# Changing a nanobody against a WYL domain-containing protein

The target is a WYL domain-containing protein from Priestia koreensis.

Target sequence: MKKILQRALESDASVEIIYMDGNGTITQRTIIIHDIHPTYIKALCLMRNQTRVFSISNILAASMTKAKRKLA

Starting nanobody, numbered sequentially rather than by an antibody scheme: QVQLVESGGGVVQPGRSLRLSCAASGSISSLLDIGWYRQAPGKQRELVASIYMPTDQKNYADSVKGRFTISRDNSKNTMYLQMNSLKPEDTAVYYCYALEVYRSGDYYEYGPDYWGQGTQVTVSS

In silico complex, binder last:
Amino acid sequence: MKKILQRALESDASVEIIYMDGNGTITQRTIIIHDIHPTYIKALCLMRNQTRVFSISNILAASMTKAKRKLA
Amino acid sequence: QVQLVESGGGVVQPGRSLRLSCAASGSISSLLDIGWYRQAPGKQRELVASIYMPTDQKNYADSVKGRFTISRDNSKNTMYLQMNSLKPEDTAVYYCYALEVYRSGDYYEYGPDYWGQGTQVTVSS
Repeated sequence: MKKILQRALESDASVEIIYMDGNGTITQRTIIIHDIHPTYIKALCLMRNQTRVFSISNILAASMTKAKRKLA
Repeated sequence: QVQLVESGGGVVQPGRSLRLSCAASGSISSLLDIGWYRQAPGKQRELVASIYMPTDQKNYADSVKGRFTISRDNSKNTMYLQMNSLKPEDTAVYYCYALEVYRSGDYYEYGPDYWGQGTQVTVSS
């Protein structure tokens, strides 16, 4: 998990995550990672256009989005 | 805005103990992450210990596990780092760190990072 998040941070790539919130609701979100801490990440949530904290233990899956939005 | 003030640094012999304090302006119970970082000369700042407040999970660098203990006293808006069995490699400037967050619906929006001014810890043989 942290390896793919770190790779996305270093490549400035967006990530699709499956996230479980505090109520147990599972959602899919597209984020741009700004910083990685031991238990959480700081990221821009593209749907809300807001900077947000995501708990790493609640990230159920992560997949780097291909860099369609960035020049290769 | 949160202000953080460290104290308790000094010069000690190897094997001795120090206790660092970090007083915050405002309640530390509203912070998402609180902790201690350190920076030795010529090295990058590294995490020493932290508390993830929603679950009270404590994290330690491998180099300090079993020797350092992070704690907090919400009534005094203060966190502490108890440093036992100090080694010369623990010599660094120690910084208090905090991340403030704001609840927005089902998630936290993060604010700016806050850093203290640093306190020097020197462990000399």

All structures and binding outcomes here are computed predictions, not laboratory measurements.

Step 1. The binder receives glutamine in place of Asp33, leucine in place of Tyr52, histidine in place of Tyr97 and phenylalanine in place of Leu99. The predicted effect on binding is unfavorable, and the starting design remains the parent. Asp33 in CDR1 hydrogen-bonds to target Tyr40, which Tyr52 in CDR2 and Leu99 in CDR3 also touch, while Tyr97 rests on target His37. The variant has no reliable pose, and no single change can be blamed.

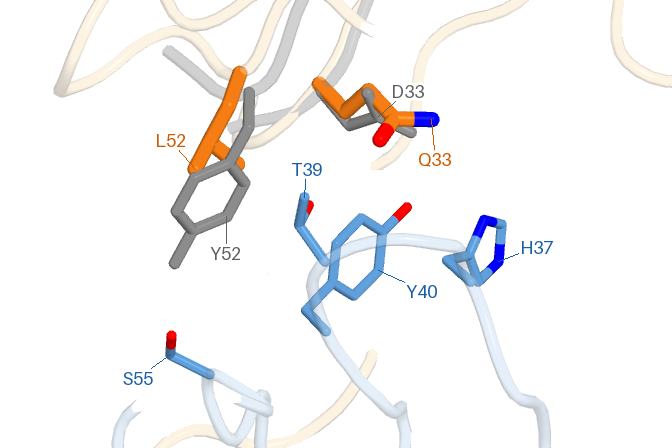
Leu52 and Gln33 are overlaid on the parent's pose near target Thr39 and Tyr40, with old side chains gray, new ones orange and target residues blue. Here and below, any dashes link polar atoms that lie close in one sampled model; the text follows the consensus of the predictions, so the two can differ.

Step 2. The binder takes isoleucine in place of Leu99. The predicted verdict is a loss, so the parent stands. Leucine lies against target Tyr40 and Lys42, whereas its isomer yields no dependable pose. Since both are hydrophobic, shape probably matters here.

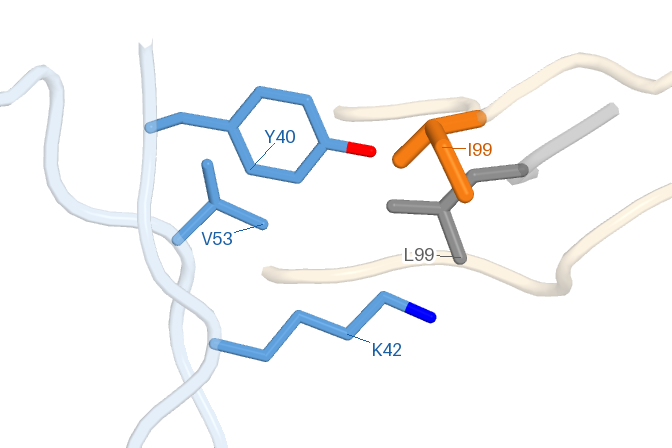
Isoleucine replaces Leu99 near target Tyr40, Lys42 and Val53.

Step 3. Phenylalanine in place of Leu99, now alone, is predicted to destabilize the complex and is dropped. The model cannot place this variant with confidence either. The space beside target Tyr40 and Lys42 seems to suit leucine better than a rigid ring or a chain that branches nearer the backbone.

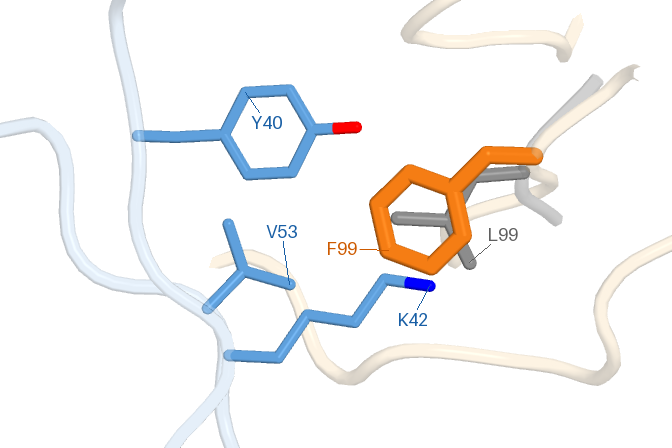
Phenylalanine replaces Leu99 near target Tyr40, Lys42 and Val53.

Step 4. The changes are glycine in place of Tyr52, serine in place of Asp106 and arginine in place of Tyr108. The computed call is unfavorable, and the parent is kept. Serine removes a CDR3 negative charge near target Asp21, but glycine gives up the ring that covers target Thr39 and Tyr40. Tyr108 bonds to target Val53 backbone to backbone. With the new pose uncertain, these effects cannot be separated.

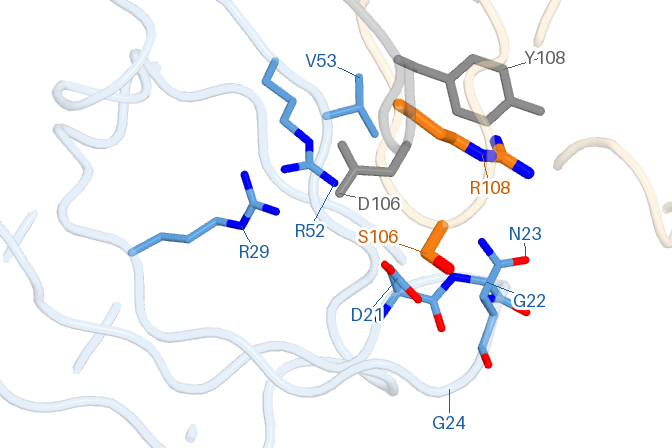
Arg108 and Ser106 are overlaid on the parent's pose near target Asp21, Arg52 and Val53.

Step 5. The binder takes tyrosine in place of Leu32 and aspartate in place of Glu109. The predicted verdict is a gain, and this becomes the parent. Tyr32 keeps leucine's contacts with target Tyr40 and Val53, offering a broader surface. In CDR3, Glu109 only grazes target Thr51 and Arg52, but the shorter aspartate forms a salt bridge with that arginine. Binder Val101 now meets target Val53, and binder Asp106 touches target Asp21 and bonds to Asn23, while binder Tyr107 loses its hydrogen bond to target Gln50. Either change may be responsible.

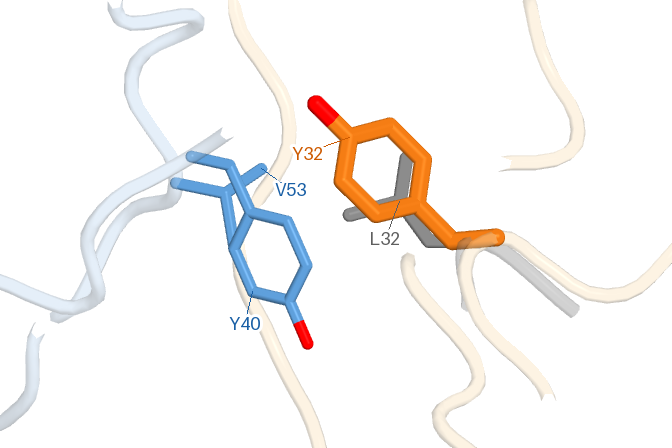
Tyrosine replaces Leu32 beside target Tyr40 and Val53.

Step 6. Glycine in place of Tyr32, with asparagine in place of Tyr110, is predicted to destabilize the complex greatly, and both are discarded. Tyr110 in CDR3 hydrogen-bonds to target His34 and lies across Lys42 and the strand from Thr51 to Val53. No credible pose remains, plausibly because two rings covering the target's sheet disappear together.

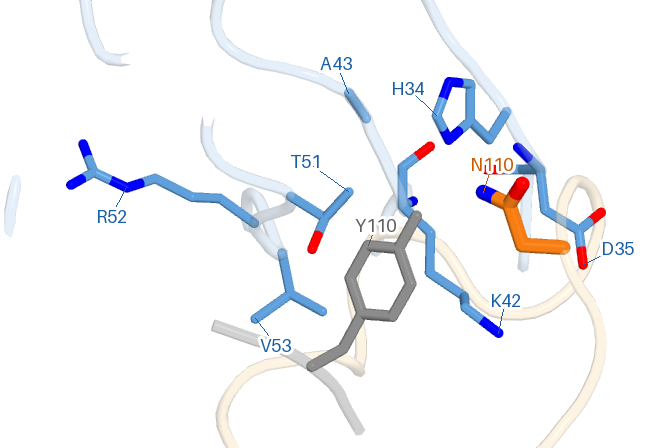
Asn110 is overlaid on the parent's pose near target His34, Lys42 and Thr51 to Val53.

Step 7. The binder receives lysine in place of Asp33, threonine in place of Tyr52, glutamine in place of Ser104 and glutamate in place of Tyr107. The computed call is strongly unfavorable, so the parent stays. Ser104 scarcely reaches the target, but Tyr107 in CDR3 nestles among target Tyr19, Arg29, Arg52 and Phe54, bonding to Thr27 and Arg29. Glutamate could complement the arginines but cannot supply a ring. Contacts around target Tyr40 are also at stake, and the pose is unresolved.

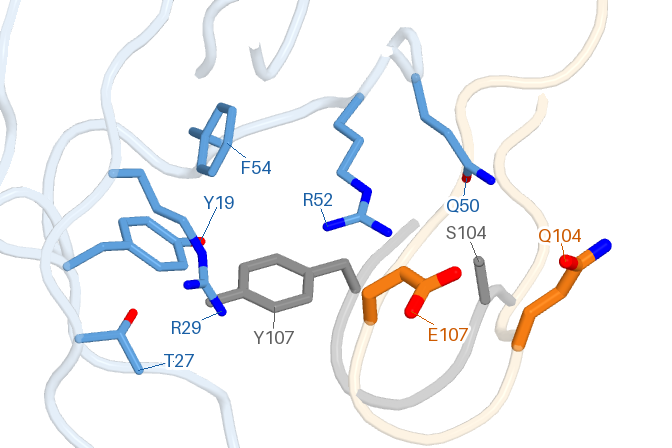
Glu107 and Gln104 are overlaid on the parent's pose near target Tyr19, Arg29, Gln50 and Arg52.

Step 8. The changes are glutamate in place of Asn59 and leucine in place of Tyr107. The predicted verdict is a large loss, and neither is kept. Asn59 in CDR2 sits against target Pro38, which offers no complementary charge. Leucine lacks the flat face that Tyr107 presents to the target's aromatic and arginine side chains. Either could explain the lack of a trustworthy pose.

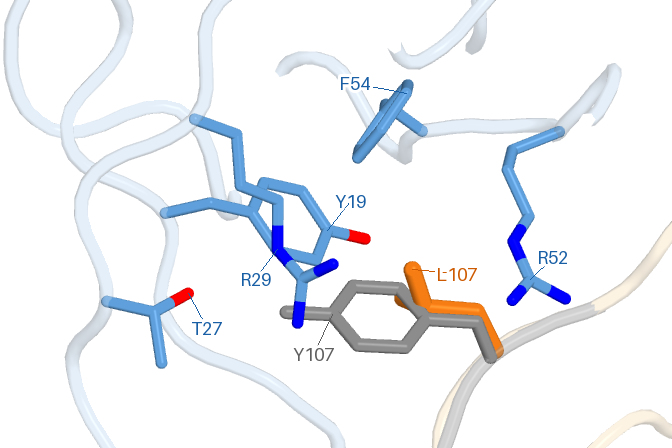
Leucine replaces Tyr107 near target Tyr19, Arg29, Arg52 and Phe54.

Step 9. Tryptophan in place of Tyr97 is predicted to destabilize the complex severely, leaving the parent in place. Tyrosine rests on target His37 at the base of the binder's CDR3, while the variant has no settled pose. That contact does not explain so large an effect.

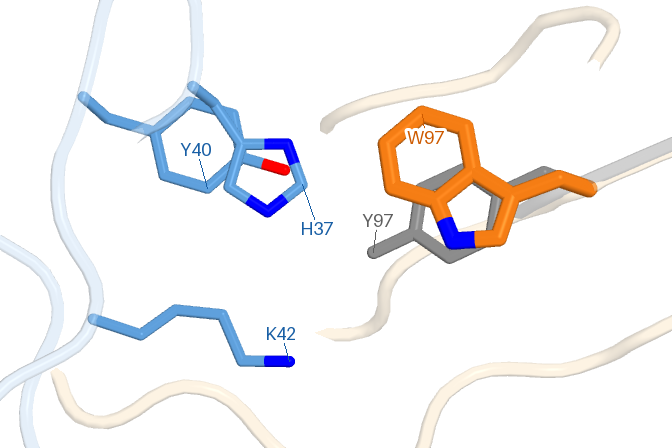
Trp97 is overlaid on the parent's pose near target His37, Tyr40 and Lys42.

Step 10. For asparagine in place of Tyr97, the computed call is strongly unfavorable, and tyrosine stays. Again the pose is uncertain. A small amide may cover target His37 poorly, but size alone cannot account for both results in this parent.

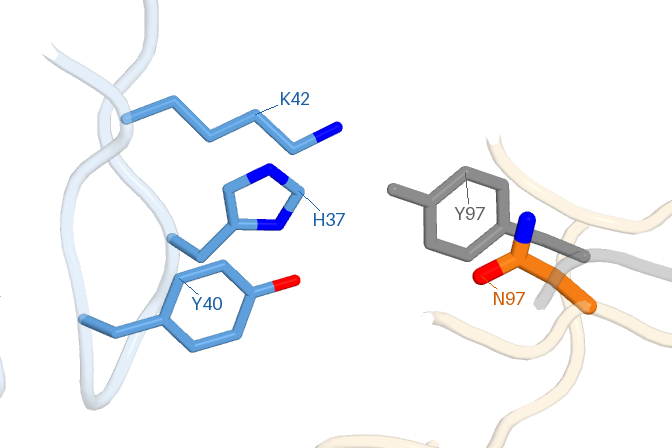
Asparagine replaces Tyr97 near target His37, Tyr40 and Lys42.

Step 11. CDR3 receives arginine in place of Glu100, aspartate in place of Ser104 and glycine in place of Asp106. The predicted verdict is a gain, giving a new parent. Neither residue at position 100 holds a steady target contact. Asp104 turns a glancing contact into a salt bridge with target Arg52. Gly106 trades the bond to target Asn23 for a backbone hydrogen bond with Gly22 and removes the like charge beside Asp21. Binder Tyr97 also bonds to target Lys42. Better charge matching is a reasonable inference, though no change is isolated.

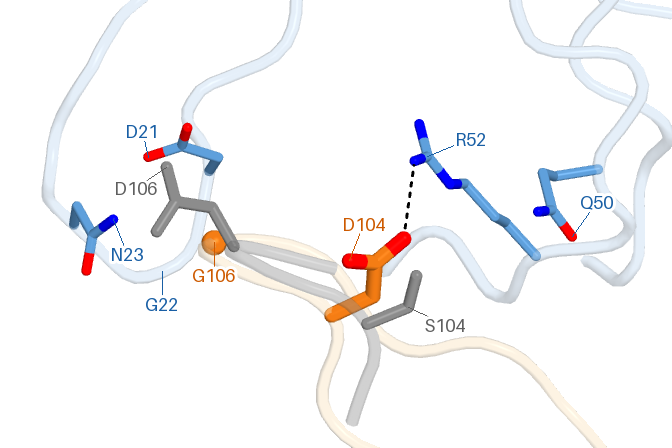
Glycine replaces Asp106 and aspartate replaces Ser104 near target Asp21, Gly22, Asn23 and Arg52.

Step 12. Histidine in place of Arg103, with glutamine in place of both Tyr107 and Tyr110, is predicted to destabilize the complex greatly and is set aside. Arg103 only brushes target Asn23, whereas both tyrosines make broad contacts around target Arg52. Glutamine can hydrogen-bond but has no ring, so lost packing may be why no firm pose emerges.

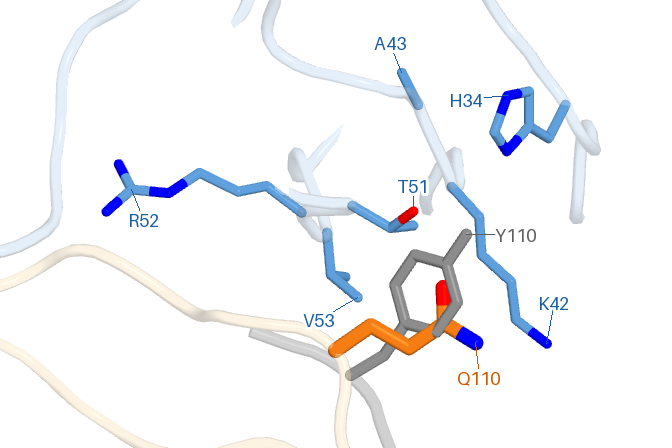
Glutamine replaces Tyr110 near target His34, Lys42 and Thr51 to Val53.

Step 13. The changes are tryptophan in place of Asp33, histidine in place of Arg103, glutamate in place of Asp104 and leucine in place of Tyr110. The computed call is strongly unfavorable, and the parent stands. Glutamate preserves the charge facing target Arg52, but the Asp33 carboxylate that bonds to target Tyr40 is gone, as is the Tyr110 ring. Lacking a reliable pose, the cause stays open.

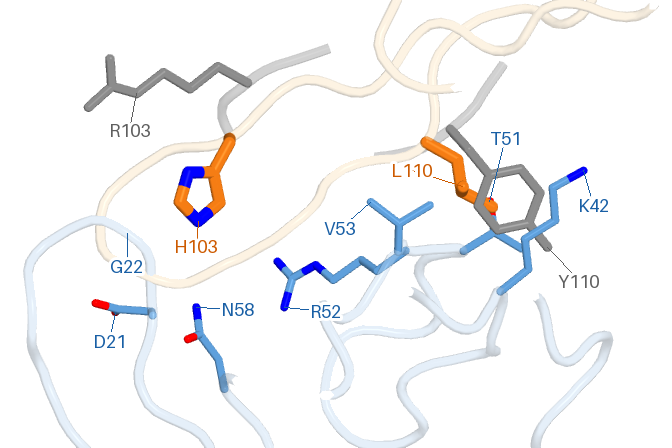
Leu110 and His103 are overlaid on the parent's pose near target Asp21, Gly22, Lys42 and Thr51 to Val53.

Step 14. The binder takes isoleucine in place of Val101 and aspartate in place of Tyr108. The predicted verdict is a large loss, so both are dropped. Ile101 still touches target Val53. Asp108, however, abandons tyrosine's packing and backbone bond with Val53, instead touching target Arg52 and forming salt bridges with Arg29 and Arg48. Binder Gln57 loses target Thr39, and binder Tyr97 loses target His37 and Lys42. The new charge pairs appear to come at the cost of a displaced interface.

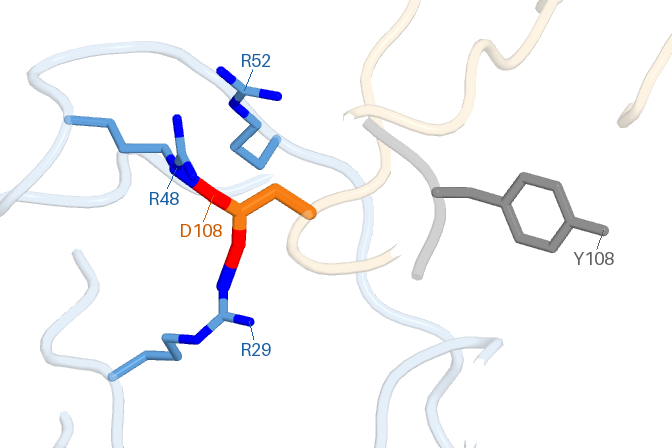
The change from Tyr108 to aspartate is shown with the parent overlaid on the new pose, near target Arg29, Arg48 and Arg52.

Step 15. Isoleucine in place of Asp33, with tryptophan in place of Tyr108, is predicted to destabilize the complex severely, and the parent is retained. Isoleucine's side chain cannot hydrogen-bond to target Tyr40, and the larger ring may disturb backbone pairing with target Val53. The pose is too uncertain to tell which matters.

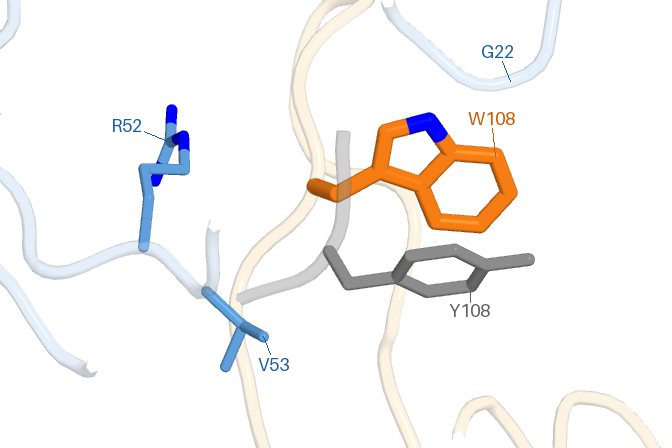
Tryptophan replaces Tyr108 near target Gly22, Arg52 and Val53.

Step 16. For phenylalanine in place of Tyr107, the computed call is favorable, and the variant becomes the parent. Removing the hydroxyl ends the hydrogen bonds to target Thr27 and Arg29, yet the ring packs against both, along with Tyr19, Asp21, Arg52 and Phe54. Binder Asp109 gains contact with target Gln50, while binder Tyr97 and Leu99 lose target Lys42. This single change suggests that the site values the ring more than the hydrogen bonds.

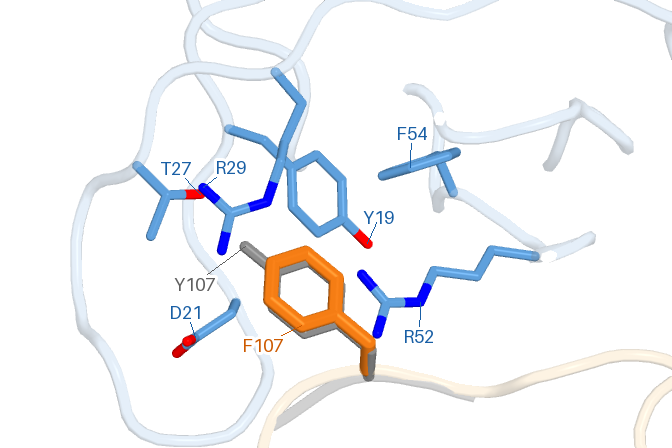
Phenylalanine replaces Tyr107 among target Tyr19, Asp21, Thr27, Arg29, Arg52 and Phe54.

Step 17. The binder takes tryptophan in place of Tyr97 and tyrosine in place of Arg103. The predicted verdict is neutral, so the parent stays. Trp97 keeps the contact with target His37, Tyr103 hydrogen-bonds to target Asn23 where arginine barely reached, and binder Leu99 regains target Lys42. Given step 9, tolerance of tryptophan seems to depend on the surrounding sequence.

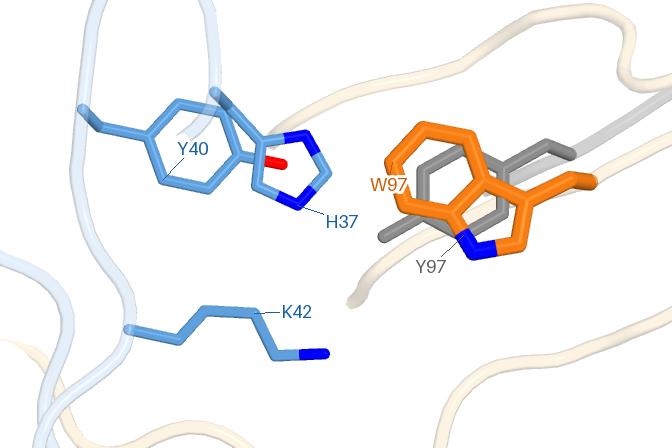
Tryptophan replaces Tyr97 near target His37, Tyr40 and Lys42.

Step 18. Glycine in place of Asp56 is predicted to leave the complex about as stable as before, and is not carried forward. Neither residue at this CDR2 position steadily touches the target. Binder Tyr97 and Leu99 recover their contacts with target Lys42, without evident benefit.

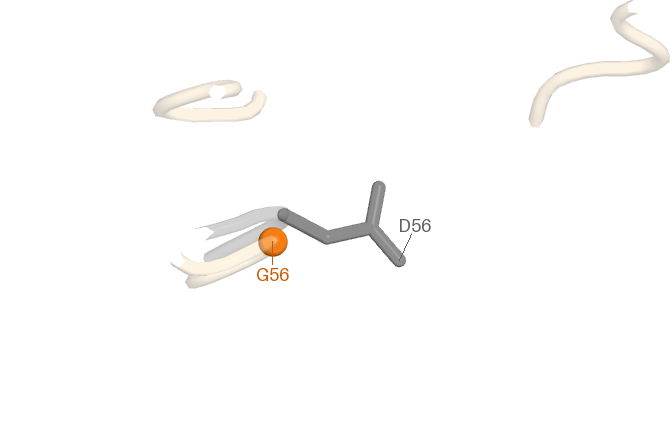
Glycine replaces Asp56, with no target residue close enough to be drawn.

Step 19. The changes are tryptophan in place of Tyr97, tyrosine in place of Arg103, valine in place of Gly111 and glycine in place of Pro112. The computed call is favorable, and all are kept. Tyr103 again bonds to target Asn23, while Trp97 leaves target His37 and only skims Tyr40. Binder Tyr52 gains a hydrogen bond to target Ser55. On the binder, Leu47, Asp104 and Tyr110 lose their links to target Pro38, Arg52 and His34, respectively. Positions 111 and 112 have no steady target contact before or after, yet they alone distinguish this variant from step 17. They may act by reshaping CDR3, at least alongside Trp97 and Tyr103.

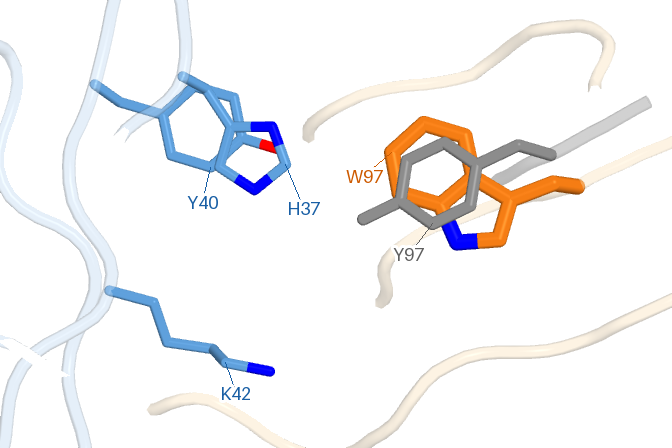
Tryptophan replaces Tyr97 in the neighborhood of target His37, Tyr40 and Lys42.

The best design combines steps 5, 11, 16 and 19. It is predicted to bind far better than the starting nanobody, with a confidently modelled interface.

Final sequence: QVQLVESGGGVVQPGRSLRLSCAASGSISSLYDIGWYRQAPGKQRELVASIYMPTDQKNYADSVKGRFTISRDNSKNTMYLQMNSLKPEDTAVYYCWALRVYYDGGFYDYVGDYWGQGTQVTVSS

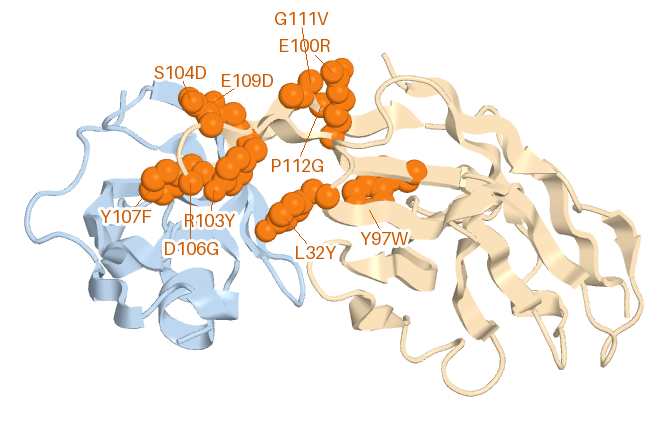
The final complex has the target in pale blue, the binder in pale orange and side chains that differ from the start as orange spheres.

Against this target, the predictions favor a binder that covers two patches. Around target Tyr40 and Val53, they favor an aromatic ring at binder position 32, aspartate at 33 for hydrogen bonding, tyrosine at 52, leucine at 99 and a small hydrophobic residue at 101. Among target Tyr19, Arg29, Arg52 and Phe54, they favor phenylalanine at binder position 107. Between the patches, binder Tyr108 and Tyr110 pack on the target strand and pair with its backbone at Val53 and Thr51.

The favored designs also set binder Asp109 against target Arg52, Asp113 against target Lys42, and Gly106 and Tyr103 against the target's Gly22 and Asn23 loop. Many of these preferences rest on combined changes or on contacts alone. The predictions argue against isoleucine or phenylalanine at binder position 99, non-aromatic residues at 107 and 110, and salt bridges gained at the expense of backbone pairing. Position 97 calls for caution, since tryptophan there fares well only in some sequences.